Nanobody swaps against a HEPN domain-containing protein

The target was a HEPN domain-containing protein from Chloroflexota: MNSRHTWQQEYQSEIEHAELARLNGNAGMARVCARRAAGIVIGEYLARHGYSKLTHSAYDRIALFNRLPEVDQGLKIIAQHFLLKVNKNHEFAQDLDLIKDAQILKKTLLTNEN

The starting nanobody, numbered sequentially rather than by an antibody scheme, was: QVQLVESGGGLVQPGGSLRLSCAASGFTFIIIRMGWYRQAPGKQRELVARFYTVGVTDYADSVKGRFTISGDNAKNTVYLQMNSLKPEDTAVYYCNALAALDPTGLNVGSYWGQGTQVTVSS

Predicted starting complex, target first:
């Protein structure tokens, strides 16, 4: 099985599910699906750059990603958006677009050459 | 204290062009994105274009092909080139900046300019 096709299909599925959830007013599911999409992208990036991808946790992947000195600070901060809690601290959540954030990570971190 | 200084609005005939600019200052860490929103009387504020400092742009469908957003990260400034203007583009245009307030990225602020009027009329 071609691993590139596997992660791309899973990423696309999570993006589509996130978009449908948002359209249906289910912000919680939209956030969950967008975080899964970001985890898939960061996991593939880490694997391409010789880091372990044994963990399935988006939180662990983002933690490792944020320690990499070669990664642009703006991308690290975009990745941290997926860890924000849904409570009073998310009063600014309306200004965040987690689906777009996941798409930016994919576009910036992974070339379409693969 | 974050400040957004907008310029470039005005009155123009249909088919004309305007260039908006917005410069950000006073932020405590880094700007993640800057962009333009617009609000016509009696309507909700809507996205026009966003510029992420990592180089990615985003446009509303209604302005694609006519408007171009660009940025100068060294000056924390974005520009909106508006071509082929239509009467339905008439609105107050607001600059917006999304900034991280510290390196953790968990402390994010959204800041708005005062708005600049764009009027497209014969």

All structures and binding changes here were predicted by a computational model, not measured.

1. The first mutant carried L106R in CDR3, replacing a leucine that rested against the target's Gln80. The swap was predicted to be damaging. The model could not place the mutant with confidence, so there were no contacts to explain why, and the starting design remained the incumbent.

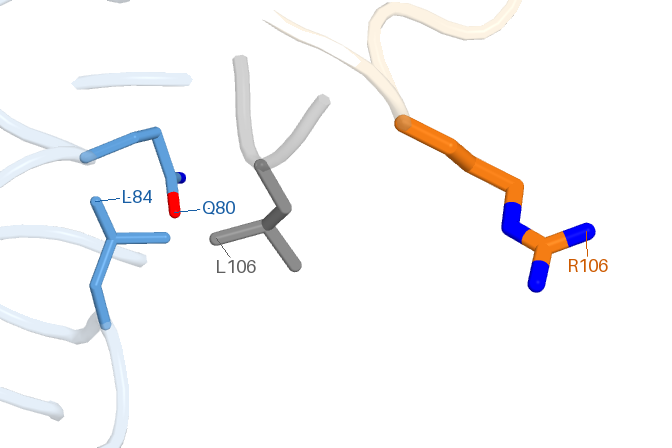
L106R laid onto the earlier pose, with the old side chain in gray, the new one in orange and target Gln80 and Leu84 in blue. In every panel, a dashed line is a polar contact in that particular model; the discussion ignores those that don't recur across predictions.

2. R33Y and P103A came together. In CDR1, Arg33 had hydrogen-bonded to the backbone of target Asp95, while in CDR3 the backbone of Pro103 had bonded to target Gln73. The modelled interface deteriorated, and no reliable pose emerged. Tyrosine may have been unable to reproduce arginine's flexible reach to the backbone, but either swap could have been responsible.

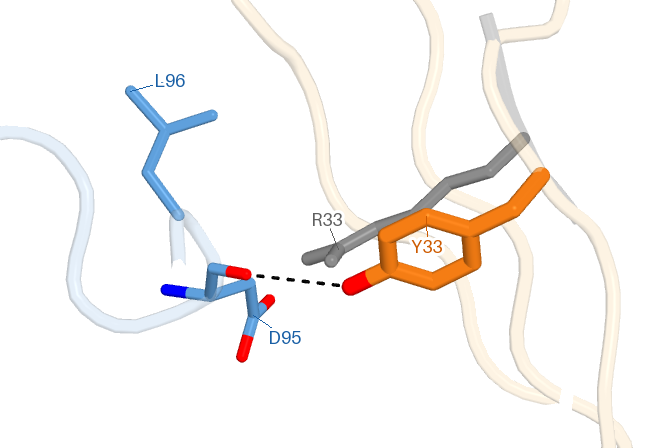
R33Y beside target Asp95 and Leu96.

3. I30L altered a CDR1 residue lying against target Gln73 and Ile77, and V54S a CDR2 residue lying against target Gly74 and Leu75. The pair was predicted to be damaging, and the binding geometry was uncertain. Reshaping one nonpolar side chain and making the other polar may have loosened the fit along this helix.

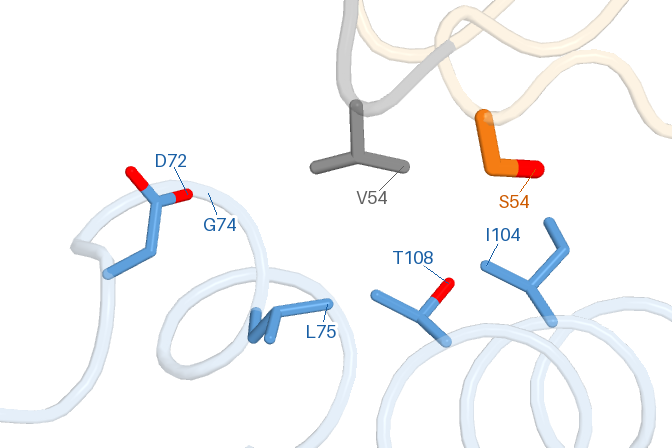
V54S among target Asp72, Gly74, Leu75 and Ile104.

4. Two CDR3 swaps, A100S and G109K, replaced an alanine that touched target Ile77 and a glycine with no consistent partner. The modelled interface improved, and this mutant became the incumbent. Ser100 stayed against Ile77, while Lys109 and its neighbor Val108 both gained contact with target Phe92. The binder's Ile30 lost contact with target Gln73. Covering an exposed aromatic ring could have helped, though this comparison did not separate the swaps.

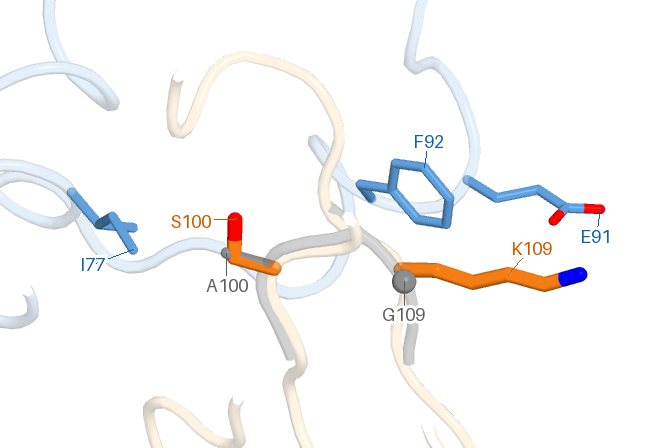
A100S and G109K with target Ile77, Glu91 and Phe92.

5. P103A and L106R were combined on the new incumbent, where the Pro103 backbone bonded to target Gln73 and Leu106 touched target Gln80 and Leu84. The combination was predicted to be advantageous, and both swaps were carried forward. Ala103 kept the backbone bond, and Arg106 packed against Leu84 alone, which did not explain the gain. Each swap had appeared in an unfavorable mutant earlier, so their effects probably depended on the surrounding sequence.

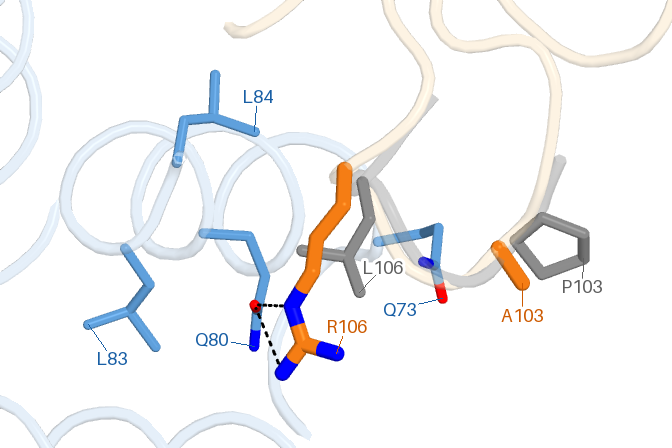
L106R and P103A with target Gln73, Gln80 and Leu84.

6. G105N added a side chain to a CDR3 glycine that only grazed target Ile77, Gln80 and Leu84. The modelled interface deteriorated sharply, leaving no trustworthy pose. Glycine fits tight spaces and permits unusual backbone angles, so asparagine may have crowded the target or distorted the loop.

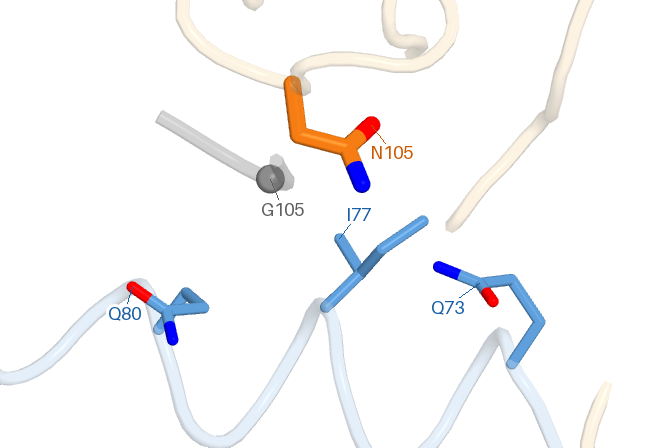
G105N laid onto the earlier pose, near target Gln73, Ile77 and Gln80.

7. S100A restored the original alanine where the binder's Ser100 sat against target Ile77. This was predicted to be severely damaging, and the complex could not be modelled confidently. As a single swap, it showed that the predictions depended on serine in this background. The hydroxyl may have supported the shape of CDR3, since both residues had been able to touch Ile77.

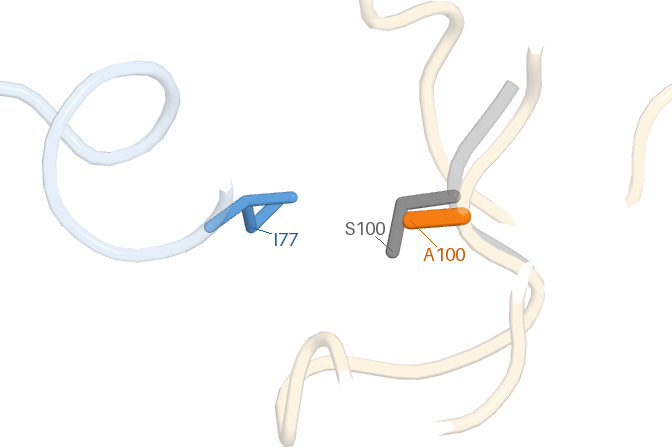
S100A next to target Ile77.

8. D58E lengthened the CDR2 aspartate that packed against target Lys100 and formed a salt bridge with it. Alongside it, A103T changed the residue whose backbone bonded to target Gln73. A large deterioration of the modelled interface followed, with no dependable pose. Glutamate kept the charge but may have misplaced it, or the branched threonine may have strained CDR3.

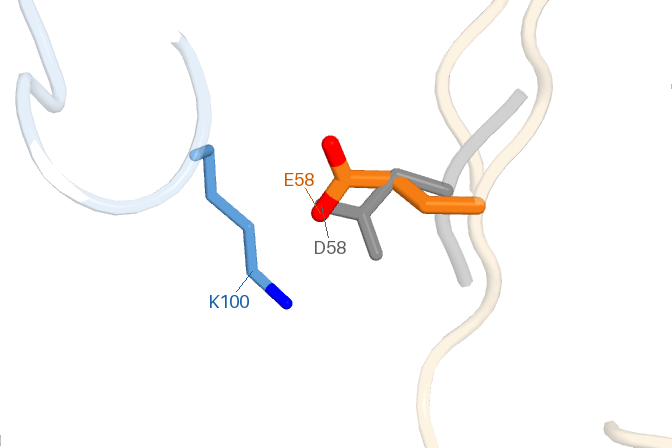
D58E facing target Lys100.

9. S100T and T104S added a methyl group at one CDR3 position and removed one at another. Ser100 had packed against target Ile77, and Thr104 had just brushed target Gln80. The pair was predicted to be strongly damaging, and the mutant's placement was unresolved. A strict requirement for serine at binder position 100 would fit both this and the alanine result, although T104S may have contributed.

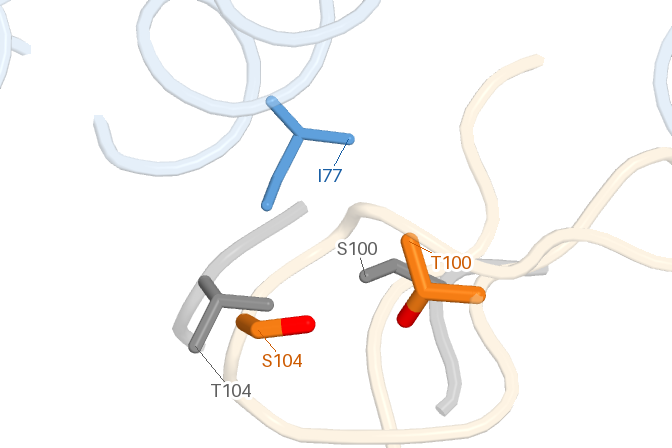
S100T and T104S with target Ile77.

10. Y52F removed the hydroxyl from a CDR2 tyrosine lying against target Lys100 and Ile104. The modelled interface deteriorated. Phe52 retained both partners, so the contacts offered no explanation. Perhaps the hydroxyl suited the partly charged surroundings better than a bare ring did.

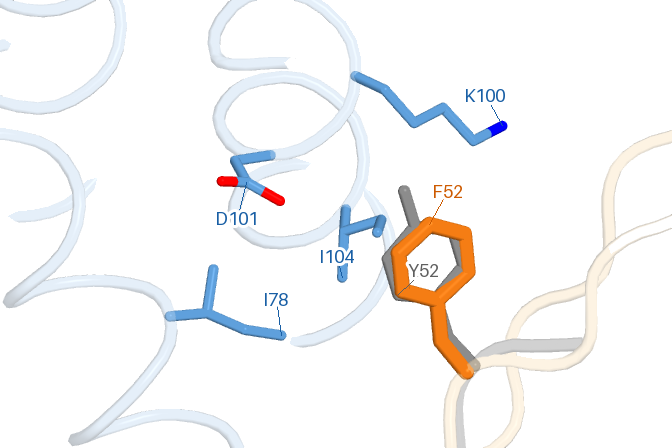
Y52F among target Ile78, Lys100, Asp101 and Ile104.

11. V56I and D58W enlarged two CDR2 residues: Val56, which touched target Ile104, and Asp58, the salt-bridge partner of target Lys100. Together they were predicted to be highly damaging, and no convincing pose was found. Tryptophan cannot form that salt bridge and needs much more room, making it the likelier culprit, but V56I was not tested alone.

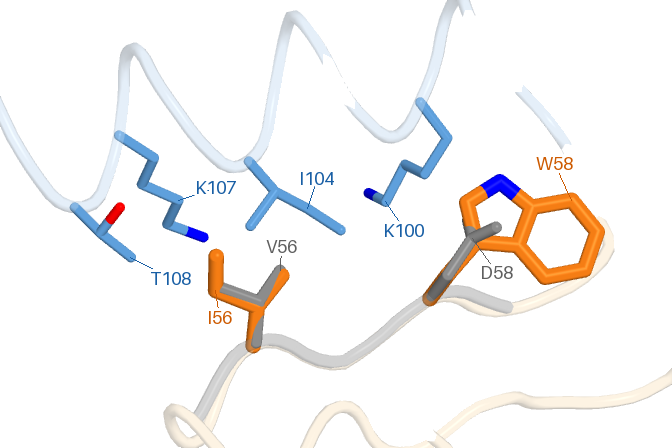
V56I and D58W laid onto the earlier pose, with target Lys100, Ile104 and Lys107.

12. R50Y replaced the CDR2 arginine that formed a salt bridge with target Asp97. The swap was predicted to be damaging. Tyr50 found no stable partner, and the backbone bond from binder Ala103 to target Gln73 also disappeared. Losing the positive charge opposite the aspartate was the simplest explanation.

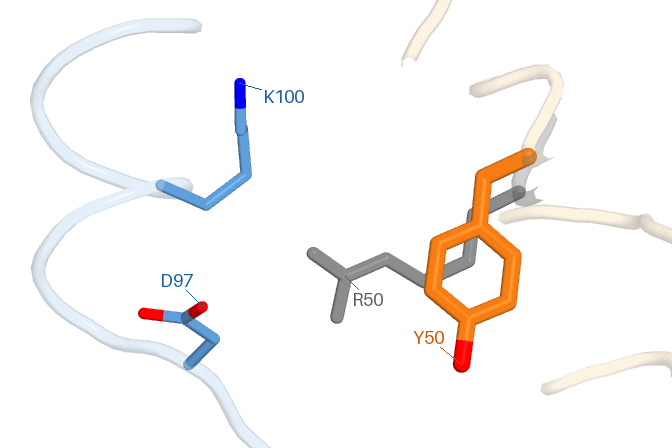
R50Y near target Asp97 and Lys100.

13. I30G removed a CDR1 side chain resting on target Ile77, while T104S trimmed a residue in faint contact with target Gln80. The modelled interface deteriorated. Gly30 made no lasting contact, and Ser104 still only skimmed Gln80. The binder's Phe29 lost target Gln73 and Ile77, its Ile32 traded target Ile78 for His81, and its Arg106 picked up Gln80. This pattern suggested that Ile30 had helped seat CDR1 on the helix.

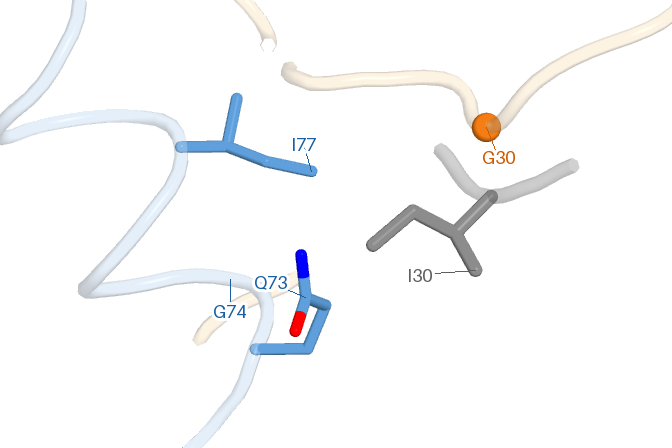
I30G beside target Gln73, Gly74 and Ile77.

14. R50H put histidine in place of the arginine paired with target Asp97. The prediction was that this would be damaging. His50 held no steady contact, and a new backbone hydrogen bond from binder Gly105 to target Gln80 did not make up the difference. Histidine is shorter and mostly neutral, so, like tyrosine, it probably could not substitute for the charge pair.

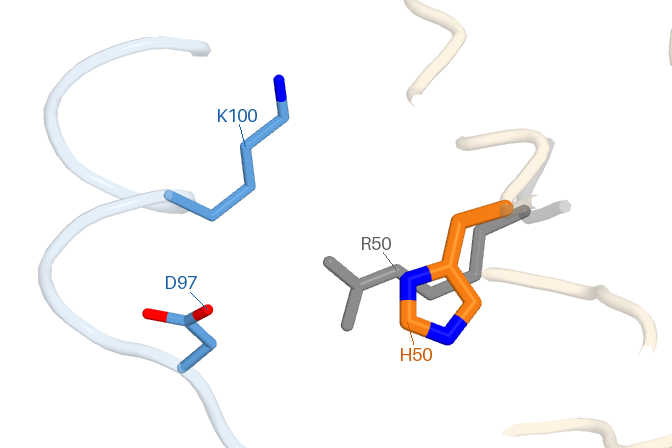
R50H near target Asp97 and Lys100.

15. Y52K and R106S replaced the tyrosine lying against target Lys100 and Ile104 and the arginine lying against target Leu84. The modelled interface deteriorated badly, and the pose was too uncertain to read. A lysine facing Lys100 could have introduced repulsion while giving up the ring's packing, and serine may have been too short to reach Leu84.

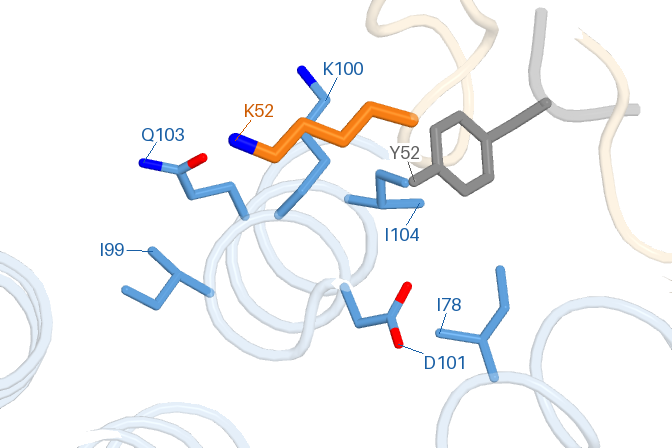
Y52K laid onto the earlier pose, among target Ile78, Lys100, Asp101 and Ile104.

16. V56F enlarged the valine touching target Ile104, and A103P restored proline where the binder's backbone bonded to target Gln73. The pair was predicted to be tolerated, with essentially no change, so the incumbent stayed. Phe56 reached target Lys100 and Lys107 as well as Ile104, and Pro103 kept the bond. There appeared to be room for a ring at position 56, but the broader contact brought no net gain in this pairing.

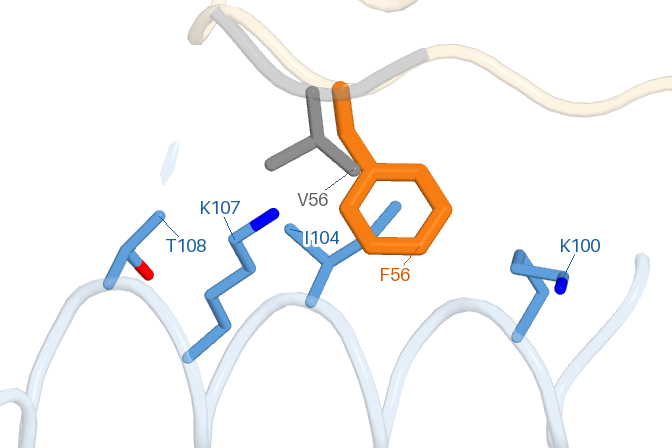
V56F with target Lys100, Ile104 and Lys107.

17. D58Q put a neutral amide in place of the aspartate salt-bridged to target Lys100. This lone swap was predicted to be very damaging, and it yielded no credible pose. Every mutant that replaced Asp58 had now fared much worse, consistent with a need for both negative charge and short reach, though only this one isolated the position.

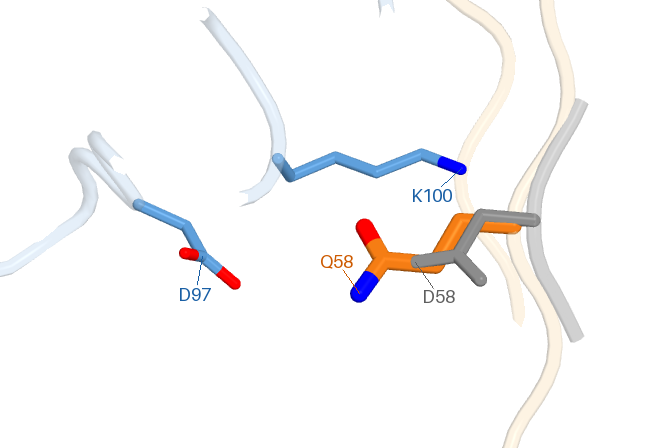
D58Q near target Asp97 and Lys100.

18. I30S and R106V changed the binder residues that packed against target Ile77 and Leu84, respectively. The modelled interface deteriorated. Val106 kept Leu84 and binder Val108 gained target Leu96, but Ser30 hardly reached Ile77. As in the I30G mutant, binder Phe29 lost target Gln73 and Ile77, and binder Ile32 shifted from target Ile78 to His81. The repeat pointed toward the smaller residue at position 30, although both mutants carried a second swap.

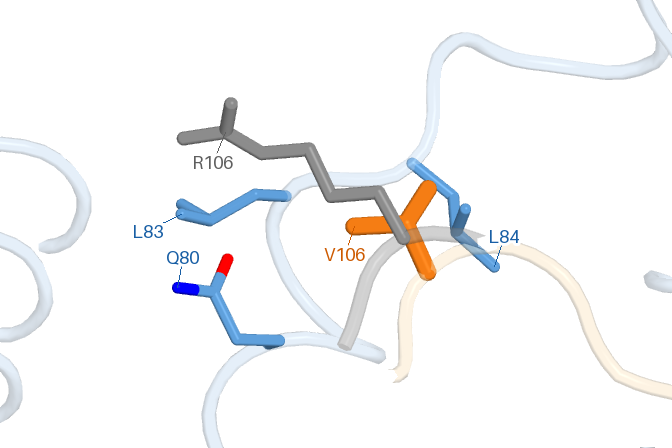
R106V beside target Gln80, Leu83 and Leu84.

19. V108T exchanged a methyl group for a hydroxyl on a CDR3 valine that lightly touched target His81 and Leu84. The modelled interface improved greatly, and the mutant became the incumbent. The binder's Thr108 both packed against His81 and hydrogen-bonded to it. Threonine has nearly the shape of valine, so it probably gave the histidine a polar partner without needing extra space.

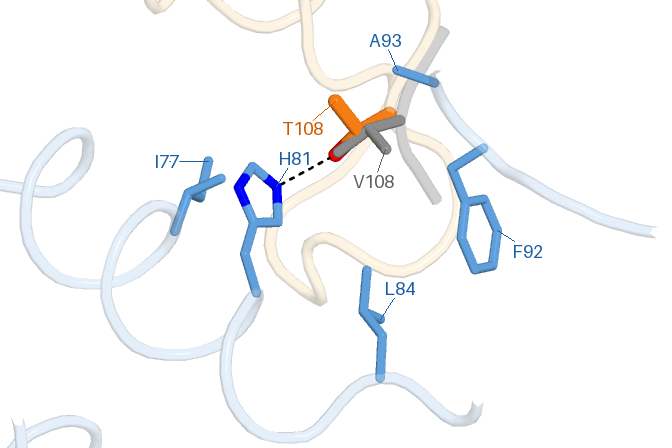
V108T among target Ile77, His81, Leu84 and Phe92.

The best design overall carried A100S, P103A, L106R, V108T and G109K. It was predicted to bind far better than the starting nanobody, with moderate confidence in its modelled interface. Its sequence was: QVQLVESGGGLVQPGGSLRLSCAASGFTFIIIRMGWYRQAPGKQRELVARFYTVGVTDYADSVKGRFTISGDNAKNTVYLQMNSLKPEDTAVYYCNALASLDATGRNTKSYWGQGTQVTVSS

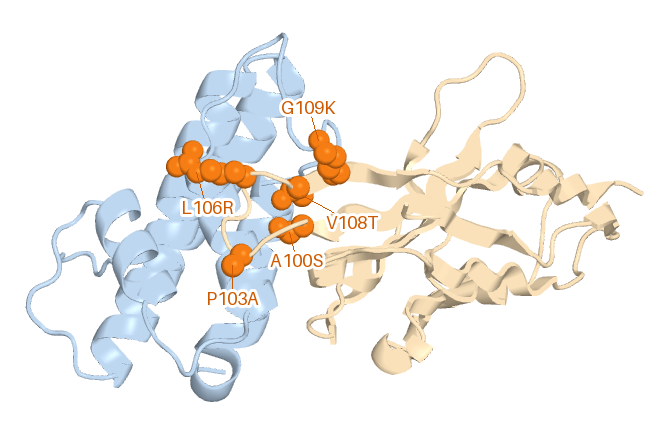
The whole final complex, with the target in pale blue, the binder in pale orange and the side chains that differ from the start as orange spheres.

Against this target, the predictions favored a CDR2 with complementary charges: Arg50 opposite target Asp97 and Asp58 opposite target Lys100. Beside them, tyrosine was preferred to phenylalanine at binder position 52, while position 56 accommodated valine or, in one paired mutant, phenylalanine against target Ile104. Nonpolar binder residues Phe29, Ile30, Ile32 and Val54 covered the target helix from Gln73 to Ile78. The binder's Arg33 and Ser110 hydrogen-bonded to target Asp95 and its Leu98 met target Leu96, although none of these was tested individually.

In CDR3, the clearest preferences were for small residues: threonine at 108 to bond with target His81, serine at 100 against target Ile77, and glycine at 105. Ala103, Arg106 and Lys109 entered only in pairs, so their individual value remained uncertain. Of those three, only Arg106 kept a steady contact in the final model, against target Leu84.

The predictions argued against breaking either salt bridge, shrinking binder position 30 or replacing Gly105 with asparagine. They also gave no reason to assume that a conservative swap was safe, since a single hydroxyl mattered at binder positions 52, 100 and 108.